# Side-chain changes in a minibinder against a bacterial SCP2 domain

The target was a bacterial SCP2 domain-containing protein, and the sequence used may represent just one domain of it.

Target sequence: MATIKEVMESLPGIFKPGKAKGWNRVILFDLGGEEPSKWTLTIQDGAASVEEGETTKPRLIITGNSEHIVQMFTGEVPPMKLVNSRKVKMKGPMMDSIAFSGLWDIPKKG

Starting binder, an 88-residue minibinder: SEDKVEFLKRFFKEHVKENSRKGRKDAAKIMSEFFQQLKEQYKEEVVKKAFRVALKQLEKSKAPEKYKKLHKLYIKGVKETLEENGDN

Here is the predicted structure of the unmutated complex.
Amino acid sequence: MATIKEVMESLPGIFKPGKAKGWNRVILFDLGGEEPSKWTLTIQDGAASVEEGETTKPRLIITGNSEHIVQMFTGEVPPMKLVNSRKVKMKGPMMDSIAFSGLWDIPKKG
Amino acid sequence: SEDKVEFLKRFFKEHVKENSRKGRKDAAKIMSEFFQQLKEQYKEEVVKKAFRVALKQLEKSKAPEKYKKLHKLYIKGVKETLEENGDN
Repeated sequence: MATIKEVMESLPGIFKPGKAKGWNRVILFDLGGEEPSKWTLTIQDGAASVEEGETTKPRLIITGNSEHIVQMFTGEVPPMKLVNSRKVKMKGPMMDSIAFSGLWDIPKKG
Repeated sequence: SEDKVEFLKRFFKEHVKENSRKGRKDAAKIMSEFFQQLKEQYKEEVVKKAFRVALKQLEKSKAPEKYKKLHKLYIKGVKETLEENGDN
């Protein structure tokens, strides 16, 4: 199983830039569980970048246990299942949460 | 796609609730714009199904007295949105 660090660092490679035209946002992953960590995802000008660490004014805050975030982005568990069961939560404007959920090319057969 | 329908249904309900609380009477415009925004991220068939399921739930629900007019406007607005997008 991939580590949370490996998964977070992989996000720029699975980002769908065509789905984010004009969408410039800073997103905080505030992760708990067995491997607590904070990650700042910046989406700007059709590119995604990830840095470990906190930001002061994220547009969205994604919370959940690191193991669930790994399951989500590796395709082990469908993302919407984790969100619907509240294992992964998104805090921020509703339309930004909806847009965010569609930006990733997540493996379906992992 | 059932998980996606469930996800979108939750946002549909919240969208109607938030705009009703704000007294927004332009329901058809609000719901049509919401539908188009969702189509940017989700397949149209998924969005249509989410709207159909949410509409049935909205029609069966009771609104508090002060929201009865808005409730009817949002039911009508959602129906018009589905019709605009070829729902038969």

The site on the target was largely helical and rich in methionine. Its helices supplied the nonpolar M80, V83, M94, M95, I98 and A99 and the polar K81, N84 and S97, while M90 lay on a strand and P78 in a loop. All structures and outcomes here were computed rather than measured, and real binding may differ.

Each mutant was compared with its parent, the best design up to that point.

## 1. Y42→F

Binder Y42, in the loop after helix 2, lay against target M80 and hydrogen-bonded to target S101. Relative to the parent, Y42→F was predicted to favor complex formation, and the mutant became the new parent.

F42 gave up the hydrogen bond but kept target M80 and reached I98. Binder Q41 also met target I98, while binder D3 lost target M80. Removing the hydroxyl probably let the ring settle better among nonpolar side chains.

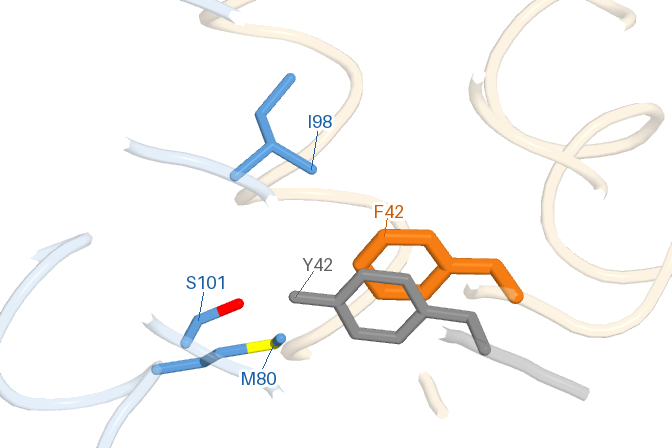
Y42→F, with the old side chain in gray, the new one in orange, and target M80, I98 and S101 in blue. The close-ups each come from a single predicted structure, whose polar contacts are dashed; the description keeps to bonds found in a majority of the models.

## 2. E6→T

Binder E6, on helix 1, rested against target N84. The computed call for E6→T was no real difference, so the parent kept E6.

T6 touched the same asparagine, suggesting that this contact needed neither the length nor the charge of glutamate.

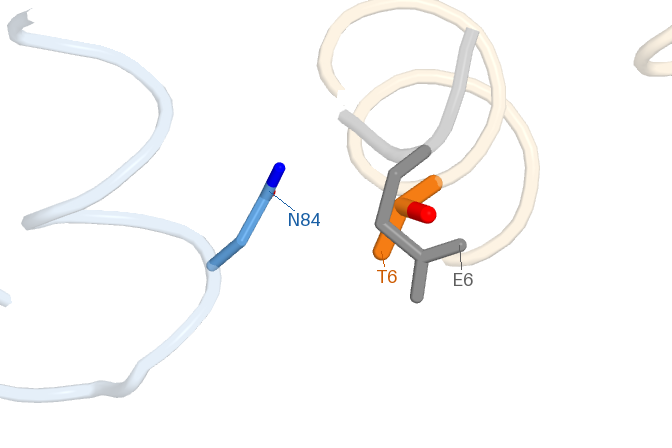
E6→T beside target N84.

## 3. R10→N

Binder R10, on helix 1, hydrogen-bonded to the backbone of target V83. When R10→N was applied, predicted binding went up sharply, and the mutation was carried forward.

N10 only grazed target N84. Elsewhere, binder E14, F34 and L38 gained contacts with target M94, I98 and M95, respectively, while binder F7 lost target M90 and binder Q41 lost target I98. In the starting design, R10 had been close to target R86, so relief of repulsion between positive charges was a plausible reason for the gain.

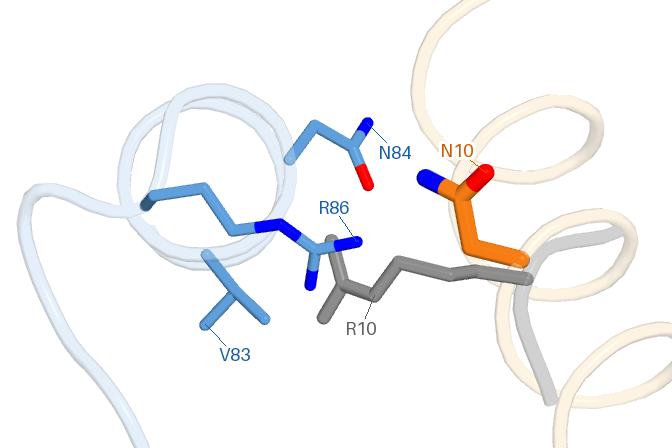
R10→N with target V83, N84 and R86.

## 4. F12→V

Binder F12, on helix 1, had no consistent contact with the target. The binder bearing F12→V performed like the parent in the prediction, and F12 stayed.

V12 made no lasting contact either. Ring size apparently mattered little at a position outside the interface.

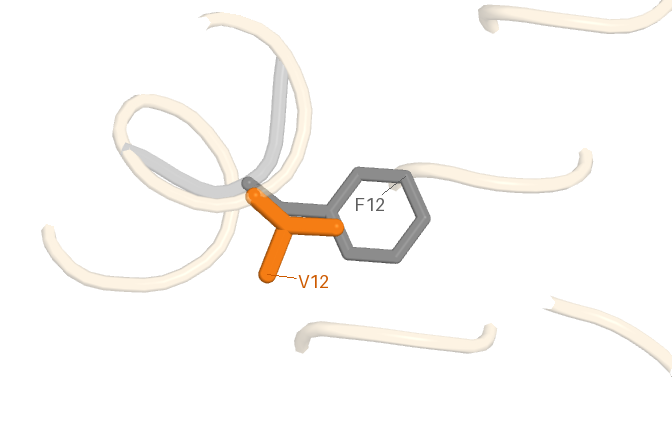
F12→V, with no target residue near enough to be drawn.

## 5. F11→I

Binder F11, on helix 1, lay across target M94, S97 and I98. Placed in the parent, F11→I shifted predicted binding very unfavorably and was set aside.

I11 retained target M94 and I98 but not S97. Binder F34 and F42 also lost target I98, and binder L38 lost target M95, although binder Q41 regained target I98. The smaller, branched side chain probably could not replace the ring's broad surface, and seemed to disturb neighboring packing too.

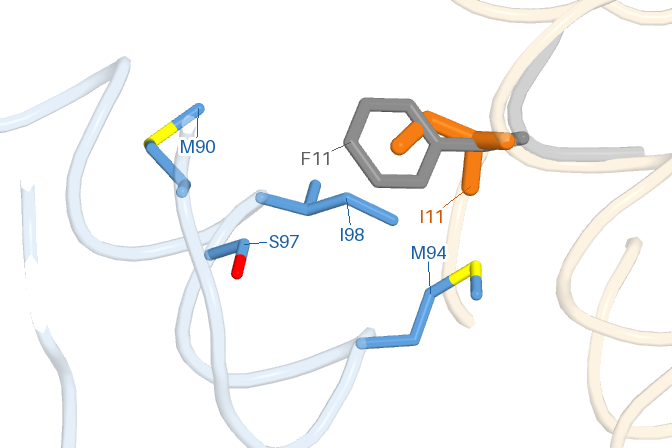
F11→I with target M90, M94, S97 and I98.

## 6. Q41→L

Binder Q41, on helix 2, sat against target A99. Compared with the parent, Q41→L appeared to favor complex formation in the model, and this mutant took over as parent.

L41 touched the same alanine, so the contacts alone did not explain the gain. Leucine may have suited alanine's methyl group better than a polar amide, which is costly to remove from water.

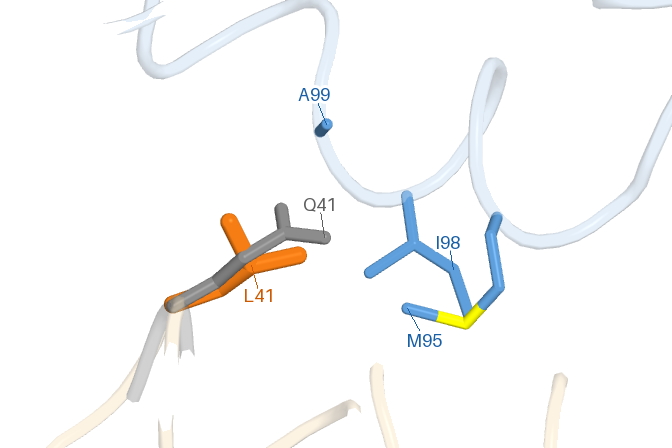
Q41→L with target M95, I98 and A99.

## 7. F7→V

Binder F7, on helix 1, nestled against target M80, V83 and I98, and its backbone hydrogen-bonded to target N84. For F7→V, the computed call was far worse, and F7 was retained.

V7 kept only target M80. Nearby, binder D3 and E6 lost target N84, and binder K4 lost target M80. New contacts from binder E6 to target M80 and from binder L41 to target I98 evidently did not compensate. Valine was probably too short to span the nonpolar patch.

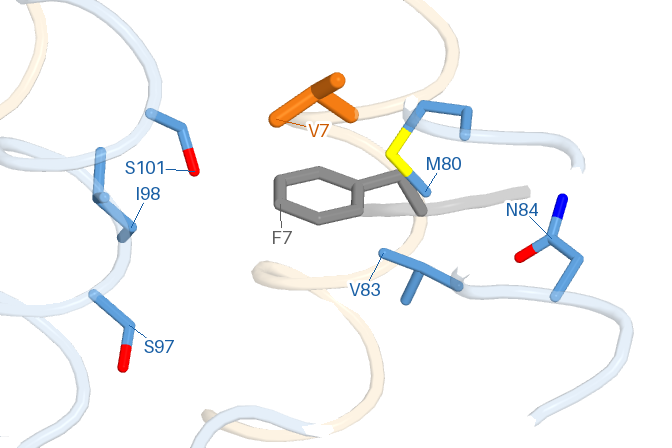
F7→V with target M80, V83, N84 and I98 among the residues drawn.

## 8. F11→S

This mutation put a small polar residue in place of the binder ring that covered target M94, S97 and I98. With F11→S applied, predicted binding fell steeply, and the parent stood.

S11 reached only target I98. Contacts elsewhere were unchanged, which pointed to lost local packing as the likely cause.

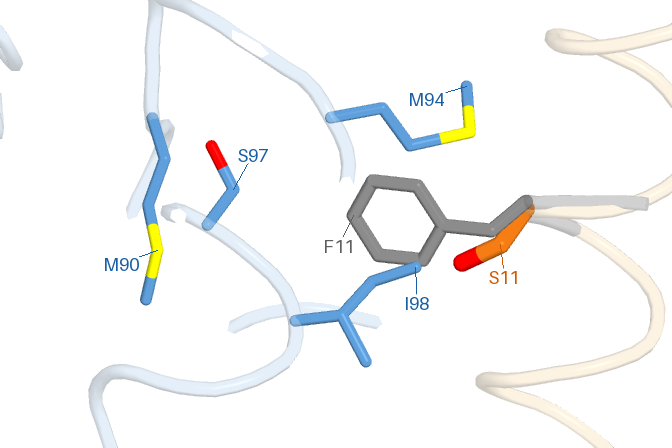
F11→S with target M90, M94, S97 and I98.

## 9. F11→V

Here a short, branched nonpolar residue replaced binder F11 opposite target M94, S97 and I98. The binder bearing F11→V was predicted to underperform the parent by a wide margin and was not kept.

Like serine, V11 touched only target I98, which binder L41 now also met. Nonpolar character alone seemed insufficient at this position.

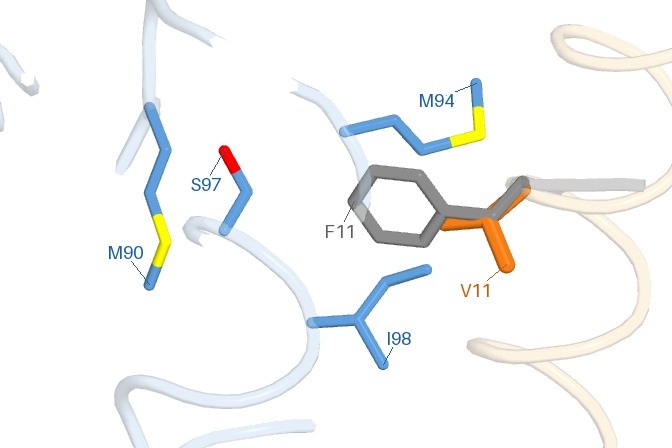
F11→V with target M90, M94, S97 and I98.

## 10. F42→W

From its loop, binder F42 contacted target M80 and I98. Introducing F42→W moved predicted binding strongly in the unfavorable direction, so F42 remained.

The mutant could not be placed reliably on the target, leaving no contacts to interpret. Since phenylalanine also ranked above tyrosine, this spot may have suited a ring without extra bulk or a polar group.

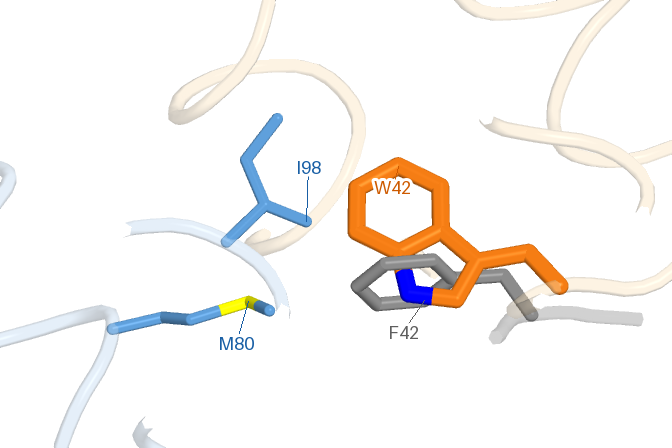
F42→W with target M80 and I98.

## 11. F11→L

Leucine, which branches farther from the backbone than valine or isoleucine, replaced the binder ring facing target M94, S97 and I98. Relative to the parent, F11→L was predicted to strongly disfavor complex formation, and it was dropped.

The modelled complex was too uncertain to show why. The outcome did suggest that branching next to the backbone was not the only problem with the earlier replacements.

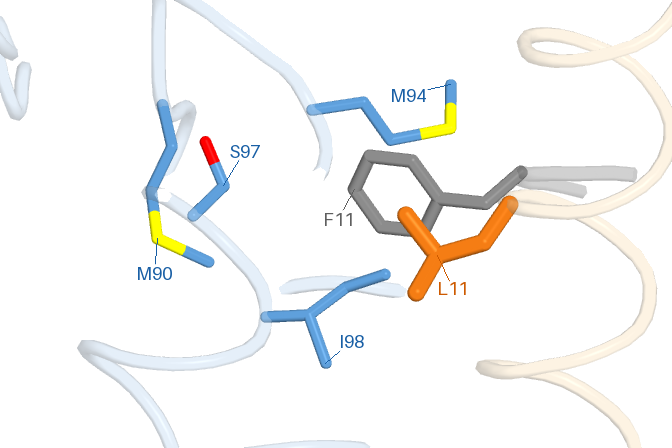
F11→L with target M90, M94, S97 and I98.

## 12. K4→R

Binder K4, early in helix 1, leaned on target M80. The prediction for K4→R came out about even, and the parent kept K4.

R4 preserved that contact. Both residues carry a positive charge at the end of a long, flexible chain, which probably made them interchangeable here.

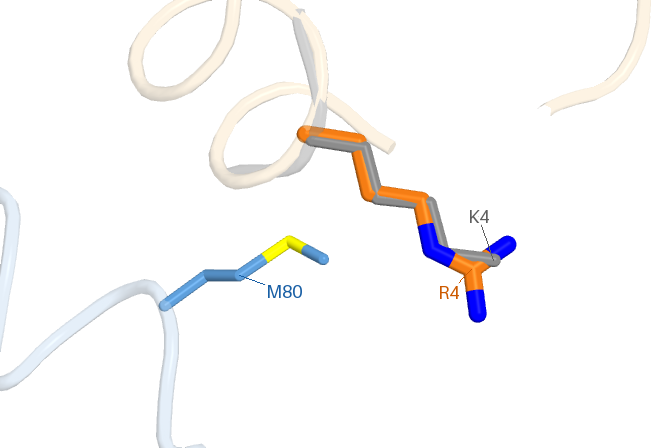
K4→R beside target M80.

## 13. F11→M

Long, unbranched methionine took the place of binder F11 against target M94, S97 and I98. Once F11→M was made, predicted binding went down sharply, and the parent was unchanged.

M11 reached target M94 and I98 but missed S97. Together with the other substitutions here, this implied a need for the size and flat shape of the ring.

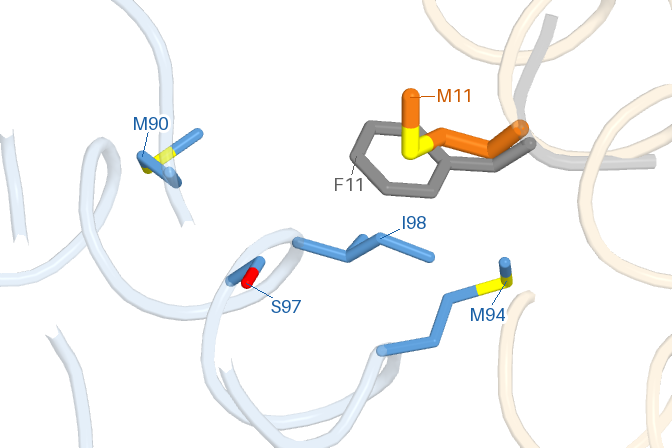
F11→M with target M90, M94, S97 and I98.

## 14. K4→L

This mutation exchanged charged binder K4, which touched target M80, for a nonpolar residue. In the prediction, the binder bearing K4→L fell far short of the parent and was discarded.

No dependable arrangement of the complex emerged, so contacts offered no explanation. Given that arginine was tolerated, length or positive charge may have mattered, even beside a nonpolar partner.

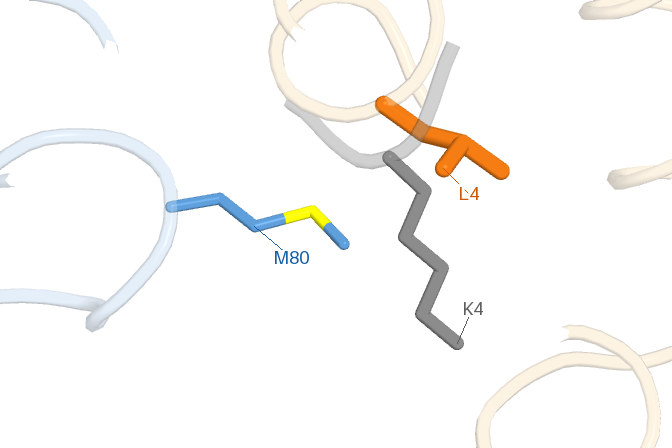
K4→L beside target M80.

## 15. D3→E

Binder D3, on helix 1, hydrogen-bonded through its backbone to target N84. Placed in the parent, D3→E left predicted binding about where it was and was not adopted.

E3 kept that bond and added a contact with target K81, to no evident benefit. A bond made by the backbone could presumably survive this conservative side-chain swap.

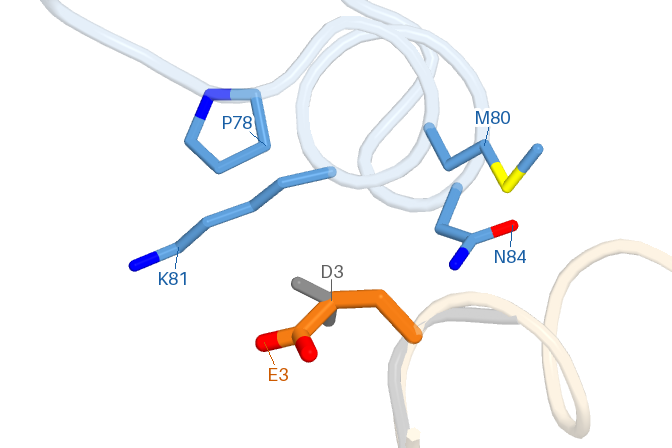
D3→E with target P78, M80, K81 and N84.

## 16. F7→H

Histidine replaced binder F7, which contacted target M80, V83 and I98 and made a backbone hydrogen bond to target N84. Against the parent, F7→H was computed to disfavor complex formation greatly, and F7 stayed.

The mutant's position on the target was unresolved. Considered alongside valine, the result suggested that the patch needed a large nonpolar side chain, which a smaller, polar ring could not supply.

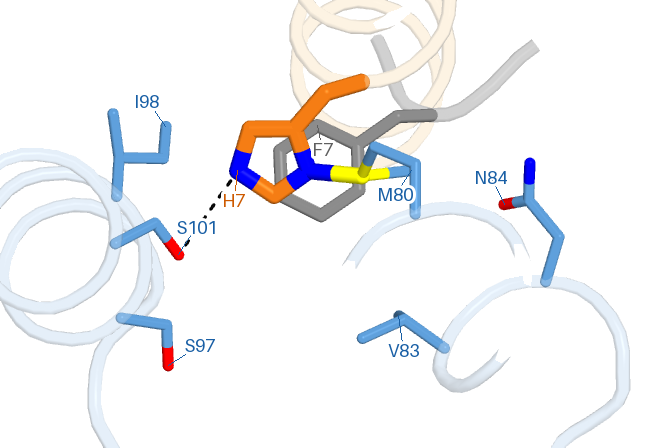
F7→H with target M80, V83, N84, S97, I98 and S101.

## The final design and what the target wanted

The best design was mutant 6, carrying Y42→F, R10→N and Q41→L. It ranked far above the start in predicted binding, and its interface was modelled with confidence.

Final sequence: SEDKVEFLKNFFKEHVKENSRKGRKDAAKIMSEFFQQLKELFKEEVVKKAFRVALKQLEKSKAPEKYKKLHKLYIKGVKETLEENGDN

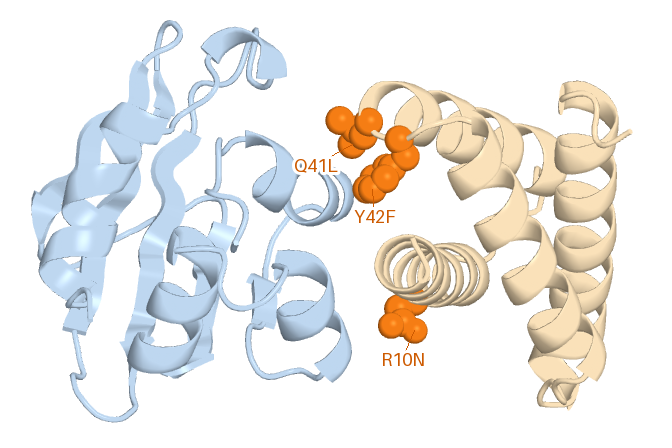
The final complex, with the target in pale blue, the binder in pale orange, and side chains that differ from the start as orange spheres.

The predictions favored a nonpolar binder face gathered around target I98 and methionines M80, M94 and M95. Phenylalanine was preferred at binder positions 7, 11 and 42 over every alternative tried. Binder F34 and L38 completed this face but were not varied. Leucine was favored over glutamine at binder position 41, opposite target A99, and neutral asparagine over arginine at position 10. Binder position 4 accepted lysine or arginine, and positions 3, 6 and 12 each tolerated the one change tested.

The computed results argued against smaller or more polar residues at binder positions 7 and 11, tyrosine or tryptophan at 42, leucine at 4 and, probably, a positive charge close to target R86.